# Fitting a nanobody to an acidic surface on glycine cleavage system H protein

A surface that mixes carboxylates with exposed hydrophobic side chains poses two problems at once: a binder must cover the nonpolar groups while leaving the charges with either water or a suitable partner. The glycine cleavage system H protein of Chromobacterium violaceum presented such a surface to a 123-residue nanobody. Every structure described here, and every judgement of binding, came from computation rather than measurement.

Target sequence: MSNIPAELKYVDSHEWLRLEADGSVTVGITAHAQELLGDIVFVELPKVGASLAKDEQAGVVESVKAASDVYCPIAGEVLAVNEELEGEPELANSDPYGDGWFFKIKPANAADLNGLMDAAAYAKEIGA

Starting nanobody: QVQLVESGGGLVQAGGSLRLSCAASESISSLHRIGWFRQAPGPEREFVATIRIRDGKLYYRNSVKGRFTISRDNAKNTVYLQMNNMKPEDTAVYYCAAIVFVDLELRELEFYWGQGTQVTVSS

Predicted complex (target, then binder):
Amino acid sequence: MSNIPAELKYVDSHEWLRLEADGSVTVGITAHAQELLGDIVFVELPKVGASLAKDEQAGVVESVKAASDVYCPIAGEVLAVNEELEGEPELANSDPYGDGWFFKIKPANAADLNGLMDAAAYAKEIGA
Amino acid sequence: QVQLVESGGGLVQAGGSLRLSCAASESISSLHRIGWFRQAPGPEREFVATIRIRDGKLYYRNSVKGRFTISRDNAKNTVYLQMNNMKPEDTAVYYCAAIVFVDLELRELEFYWGQGTQVTVSS
């Protein structure tokens, strides 16, 4: 339960979003997602500069069990990707809300975050 | 069931080089990925370098970028890991892994492992 930070926004595909002080939005996968996946061994991240539509596939995560798509829950332009994660994919297991972040976007409209689940709604969604 | 046999491990001084080979019992052209993992004394194998077979894209662990090179010879069904400028922290058992989809609809994966080859880097 400490695995659902109160300040983040969430979606049912198990991405989290953090609005940063500079107006950018950082995206990653939840602690619940990495628990379902198991040991993460590969990550594909979007291209910096790409324009992503709401719910567009932004990347792929592969564990020892399965491959799963990572989506961009709100429309935006990719500002940065976590290159450390590409070369050390287990960061998504060990620190999903910190060093295990996936990519950062400039949101098309920051108000789009308001339509996403807060921590309480997400906890209910995953049966926590 | 693909079978994998590693060779080329051994003892090397820091700064030295080794080349590992992994011979596959079947064509590697049908795999999802093939490459190398390693395990030091401790809990788990870590990714080192892989090839995604469908497009040839190479992936490297950050701590080995610029020092290690993965390559393949499809005619010999063999994958190589050239390890240069080796460091004591590279000391591990190195495992070849072949990764396949066992269910394309659910995107389920299975890993087939070699028996491993010991690499020891002395200071």

Residues are numbered sequentially along each chain, not by an antibody scheme. In the starting model, the nanobody's framework and binding loops (CDRs) gathered around target F42, on a strand near the acidic E44 and E62. CDR3 ran along target V64 to D69, and the framework also reached a helical stretch from target E84 to E90. Each mutant was made from the best design so far and compared with it.

## The face around target F42, E44 and E62

The first mutant combined T to V at position 50 with R to K at position 52, both in CDR2, and showed a gain in predicted affinity. Binder V50 lay against target F42 as threonine had, but with a methyl group in place of a hydroxyl, a plausible fit for an aromatic ring. Binder K52 kept the salt bridge to target E44 and also packed against that residue, as binder Y59 now did. This comparison could not divide the credit between the mutations. Both were carried forward.

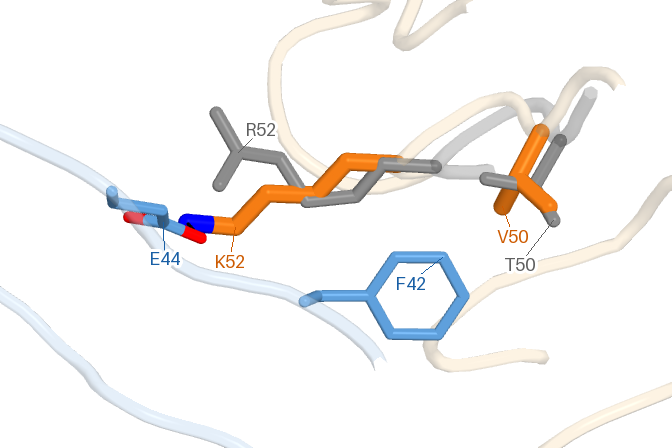
T to V at position 50 and R to K at position 52 beside target F42 and E44, with old side chains gray, new ones orange and target residues blue. Dashes in these pictures mark polar contacts in a single prediction; the discussion ignores those that don't recur across predictions.

Changing K to L at position 52 together with L to M at position 109, in CDR3, badly hurt predicted binding. Leucine still touched target E44 but could not pair with its charge, and binder R33 lost its salt bridge to that glutamate too. Binder L109 had rested on target E62 and A66 and made a backbone hydrogen bond with K65, whereas methionine contacted A67 instead. Either mutation could have been responsible, and neither was kept.

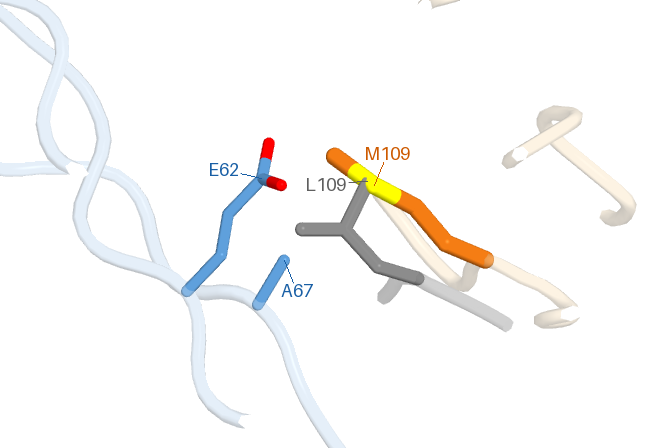
L to M at position 109 near target E62 and A67, with the old binder laid onto the new pose.

For R to F at position 33, in CDR1, the computed verdict was a severely impaired binder. Arginine had packed on target F42 while forming salt bridges with target E44 and E62. Phenylalanine touched F42 and E62 but offered no charge. The likely lesson was that covering the ring was not enough when the carboxylates beside it lost their partner.

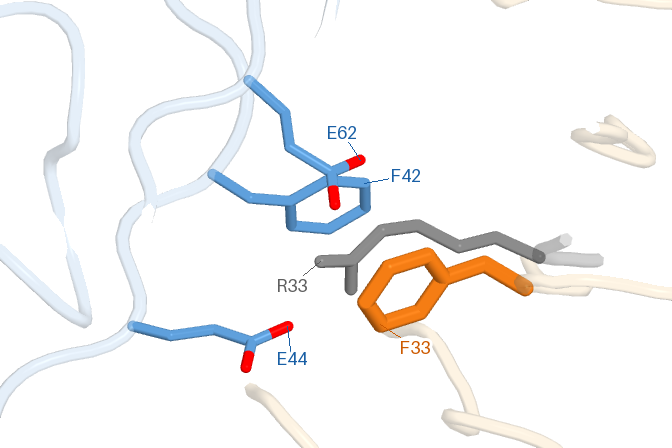
R to F at position 33, with target F42, E44 and E62.

According to the model, H to W at position 32 combined with R to V at position 33 likely diminished binding a great deal. Binder H32 had hydrogen-bonded to target E62, so this mutant replaced neighboring polar partners of that glutamate. It could not be placed reliably on the target, leaving its contacts unknown. The result agreed with a need for arginine at position 33, although the bulky tryptophan may have contributed.

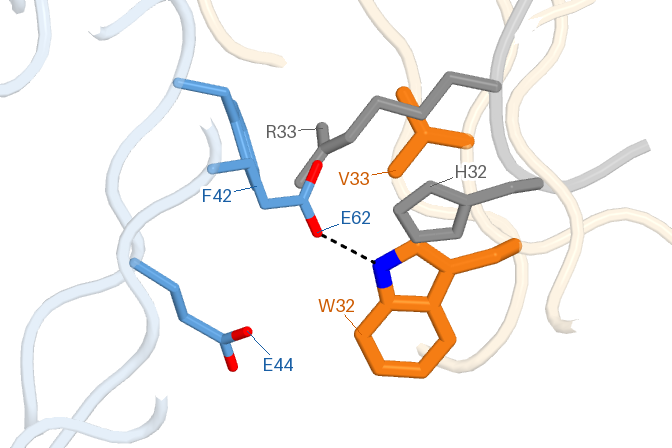
H to W at position 32 and R to V at position 33, with target F42, E44 and E62.

The substitution of L to W at position 109 sharply reduced predicted affinity. Tryptophan reached target V60, E62 and A67, but leucine's contact with A66 and its backbone hydrogen bond to K65 disappeared. Binder F101 also left target A67. The large ring probably could not fit without disturbing the way CDR3 lay along the target backbone.

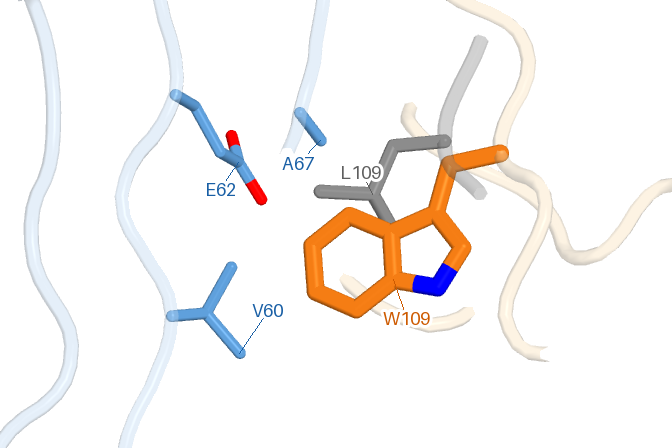
L to W at position 109 near target V60, E62 and A67, with the old binder laid onto the new pose.

Reverting K to R at position 52 rendered the nanobody far less potent at binding in the prediction. Arginine still paired with target E44, and added a salt bridge to E62 and contact with F42. However, the pose shifted, and binder R33 gave up target F42 and E44 while bonding to the backbone of S63 and V64. The larger guanidinium group may have competed with R33 for the same site. With V50 present, lysine was thus favored over arginine despite their equal charge.

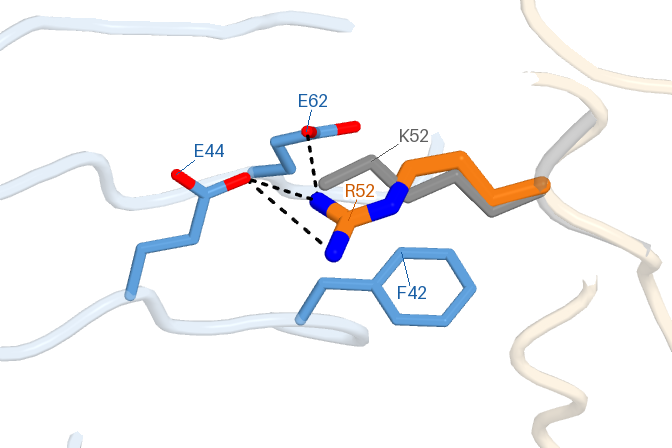
K to R at position 52 near target F42, E44 and E62, with the old binder laid onto the new pose.

The mutant with Y to N at position 59, in CDR2, suffered a large loss of predicted affinity. Tyrosine had lain against target E44, whereas asparagine touched V41 and hydrogen-bonded to its backbone. The nanobody shifted, separating its framework residues F37 and F47 from target F42, and F47 from target P89. The new hydrogen bond apparently did not repay the loss of that hydrophobic packing.

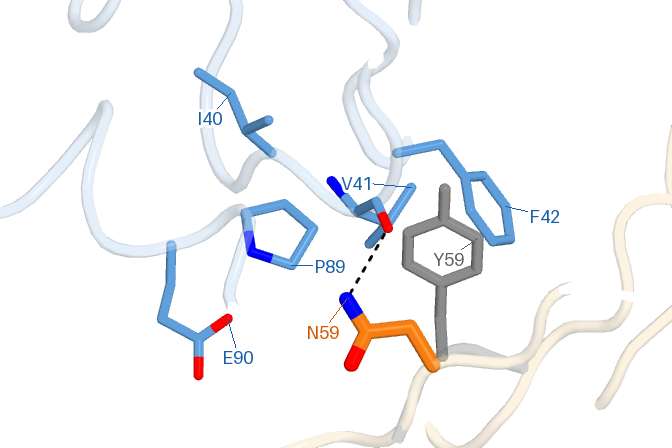
Y to N at position 59 near target V41, F42 and P89, with the old binder laid onto the new pose.

## CDR3 and the margins of the site

Changing R to K at position 107 was essentially neutral for predicted binding. Lysine reproduced arginine's salt bridge to target D69, its packing on A67 and its backbone hydrogen bond with A67. Either long, positive side chain seemed to serve here, in contrast to position 52. The best design so far retained arginine.

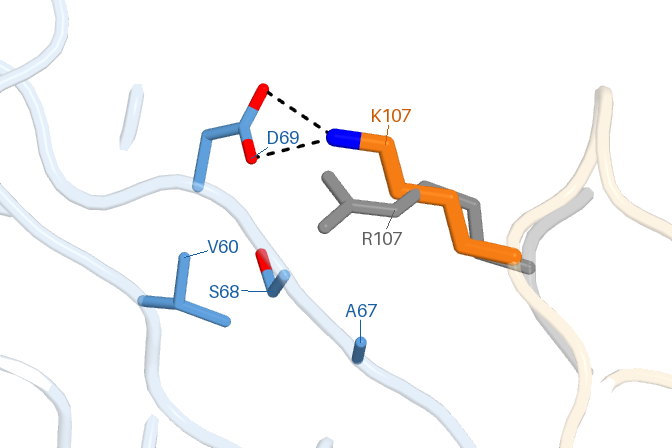
R to K at position 107, with target V60, A67, S68 and D69.

The computed verdict on F to A at position 111 was a roughly equivalent binder. Even alanine's methyl group stayed in contact with target V64. Elsewhere, binder L109 gained contact with target A67 as F101 lost it, and binder Y59 picked up target E86. The phenyl ring appeared dispensable, but alanine offered no advantage and was not kept.

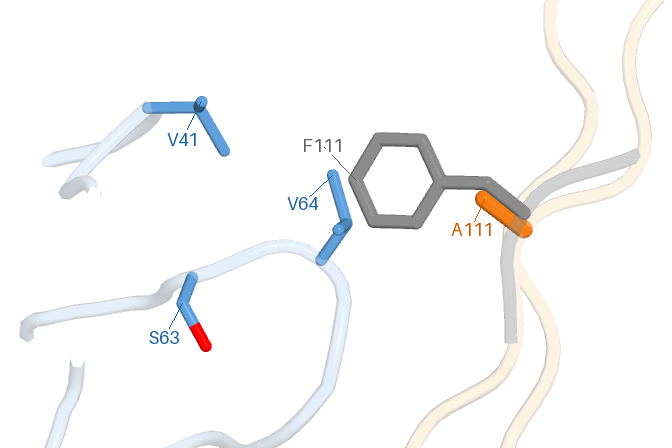
F to A at position 111, with target V41, S63 and V64.

By the model's account, Y to D at position 59 together with L to Y at position 109 likely weakened binding. Aspartate lost tyrosine's contact with target E44, only grazed F42, and brought a negative charge toward an acidic surface. Binder Y109 spread along target S63 to A67, kept the backbone bond to K65 and added hydrogen bonds to the backbone of S63 and A66. These extra contacts did not rescue the mutant, though the pairing left the effect of Y109 alone unknown.

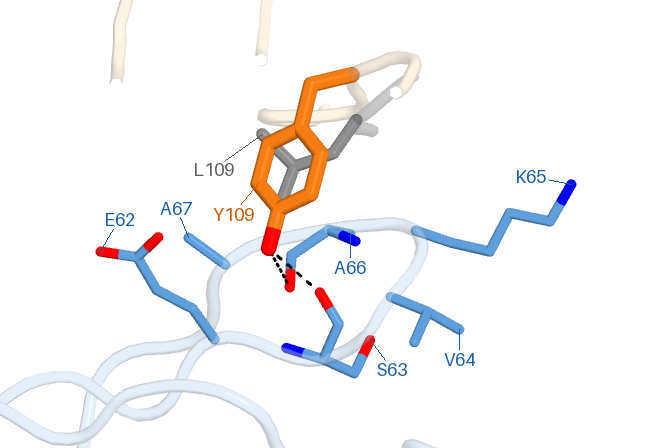
L to Y at position 109, with target E62 through A67.

The substitution of I to T at position 99, in CDR3, reduced expected affinity. Isoleucine had packed against target F42, whereas the shorter, more polar threonine made no consistent contact with the target. Part of the ring's nonpolar cover had probably been removed.

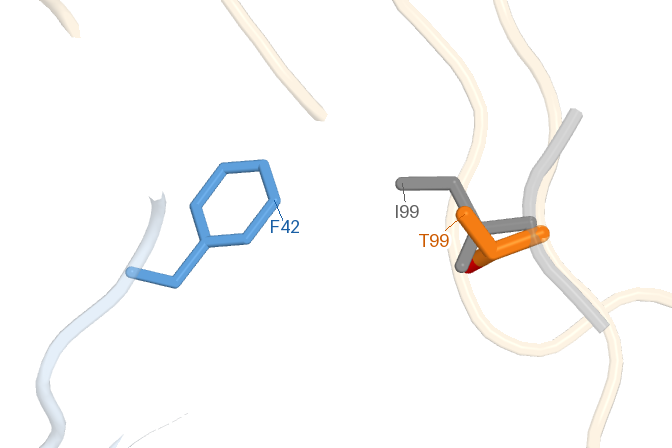
I to T at position 99, with target F42.

Changing K to H at position 57, in CDR2, left the nanobody neither more nor less potent in the prediction. Lysine had only brushed target E86, and histidine formed no lasting contact, so there was apparently little to lose at this edge. Lysine was retained.

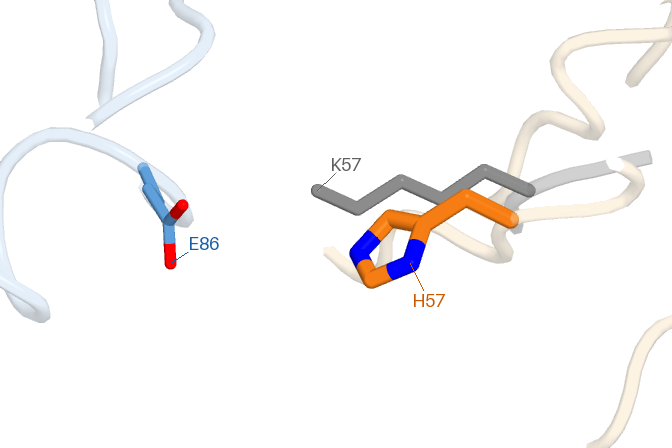
K to H at position 57, with target E86.

The mutant with F to Y at position 111 gained predicted affinity. Tyrosine packed on target V64 just as phenylalanine had. Binder Y59 gained contact with target E86, while binder H32 stopped packing on target E62. The contacts did not explain the gain, since the same Y59 contact had appeared in the neutral alanine mutant. The mutation was carried forward into the best design so far.

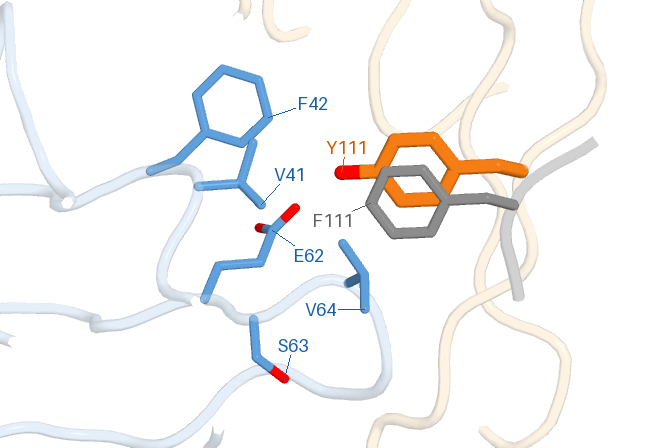
F to Y at position 111, with target V41, F42, E62, S63 and V64.

## Contacts with target E44, D69 and F42

Combining K to R at position 52 with R to E at position 107 greatly hurt predicted binding. No dependable pose emerged. Glutamate replaced the positive partner of target D69 with a like charge, which would be expected to repel it. However, arginine at position 52 had already been very unfavorable alone, so the cost of the charge reversal could not be isolated.

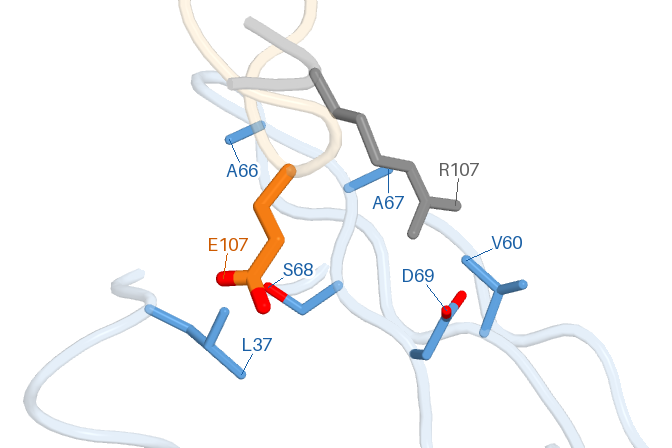
R to E at position 107 near target A67 and D69, with the mutant laid onto the earlier design's pose.

For I to D at position 99, the computed verdict was a heavily impaired binder. The contact between isoleucine and target F42 gave way to a complex too uncertain to interpret. Aspartate would have placed a carboxylate beside a nonpolar ring on an already acidic face, which may explain why it cost more than threonine had.

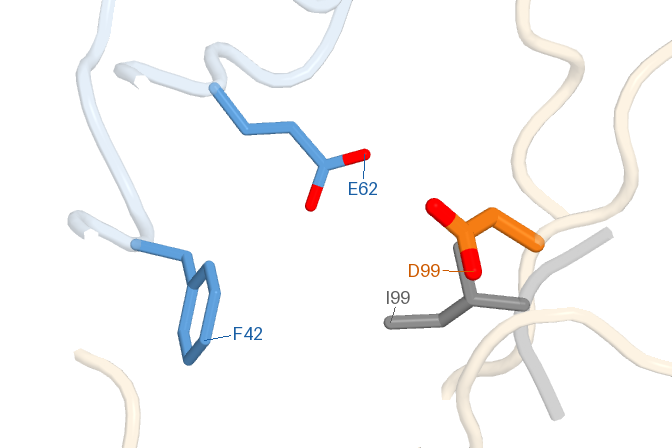
I to D at position 99, with target F42 and E62.

## The assembled interface

The best design overall carried T to V at position 50, R to K at position 52 and F to Y at position 111. Its interface was modelled with confidence, and its predicted binding was far better than that of the starting nanobody.

Final nanobody: QVQLVESGGGLVQAGGSLRLSCAASESISSLHRIGWFRQAPGPEREFVAVIKIRDGKLYYRNSVKGRFTISRDNAKNTVYLQMNNMKPEDTAVYYCAAIVFVDLELRELEYYWGQGTQVTVSS

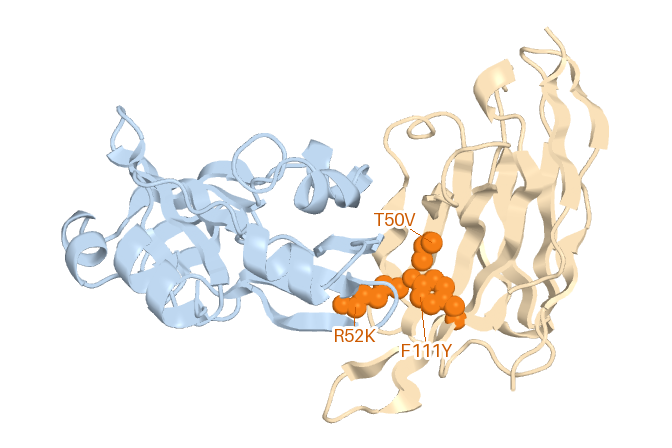
The whole final complex, with the target pale blue, the binder pale orange and side chains that differ from the start as orange spheres.

The predictions favored nonpolar cover for target F42, supplied by binder F37, F47, V50 and I99, with positive charges for the acids beside it. Binder R33 served the ring as well as target E44 and E62, while position 52 favored lysine over arginine for target E44. Along CDR3, the models favored leucine at position 109 with its backbone bond to target K65, arginine or lysine at 107 opposite target D69, and tyrosine at 111 against target V64. Position 59 did best as tyrosine, and position 57 tolerated histidine. Binder R61 and N62 contacted the target's helical stretch but were never varied.

The changes to avoid, on these predictions, were removing the charge at position 33, placing polar or acidic residues at 99, putting tryptophan at 109, and trading the ring at 59 for a small polar group. New contacts were a poor guide to improvement when they came at the expense of the packing around target F42 or the backbone pairing along CDR3.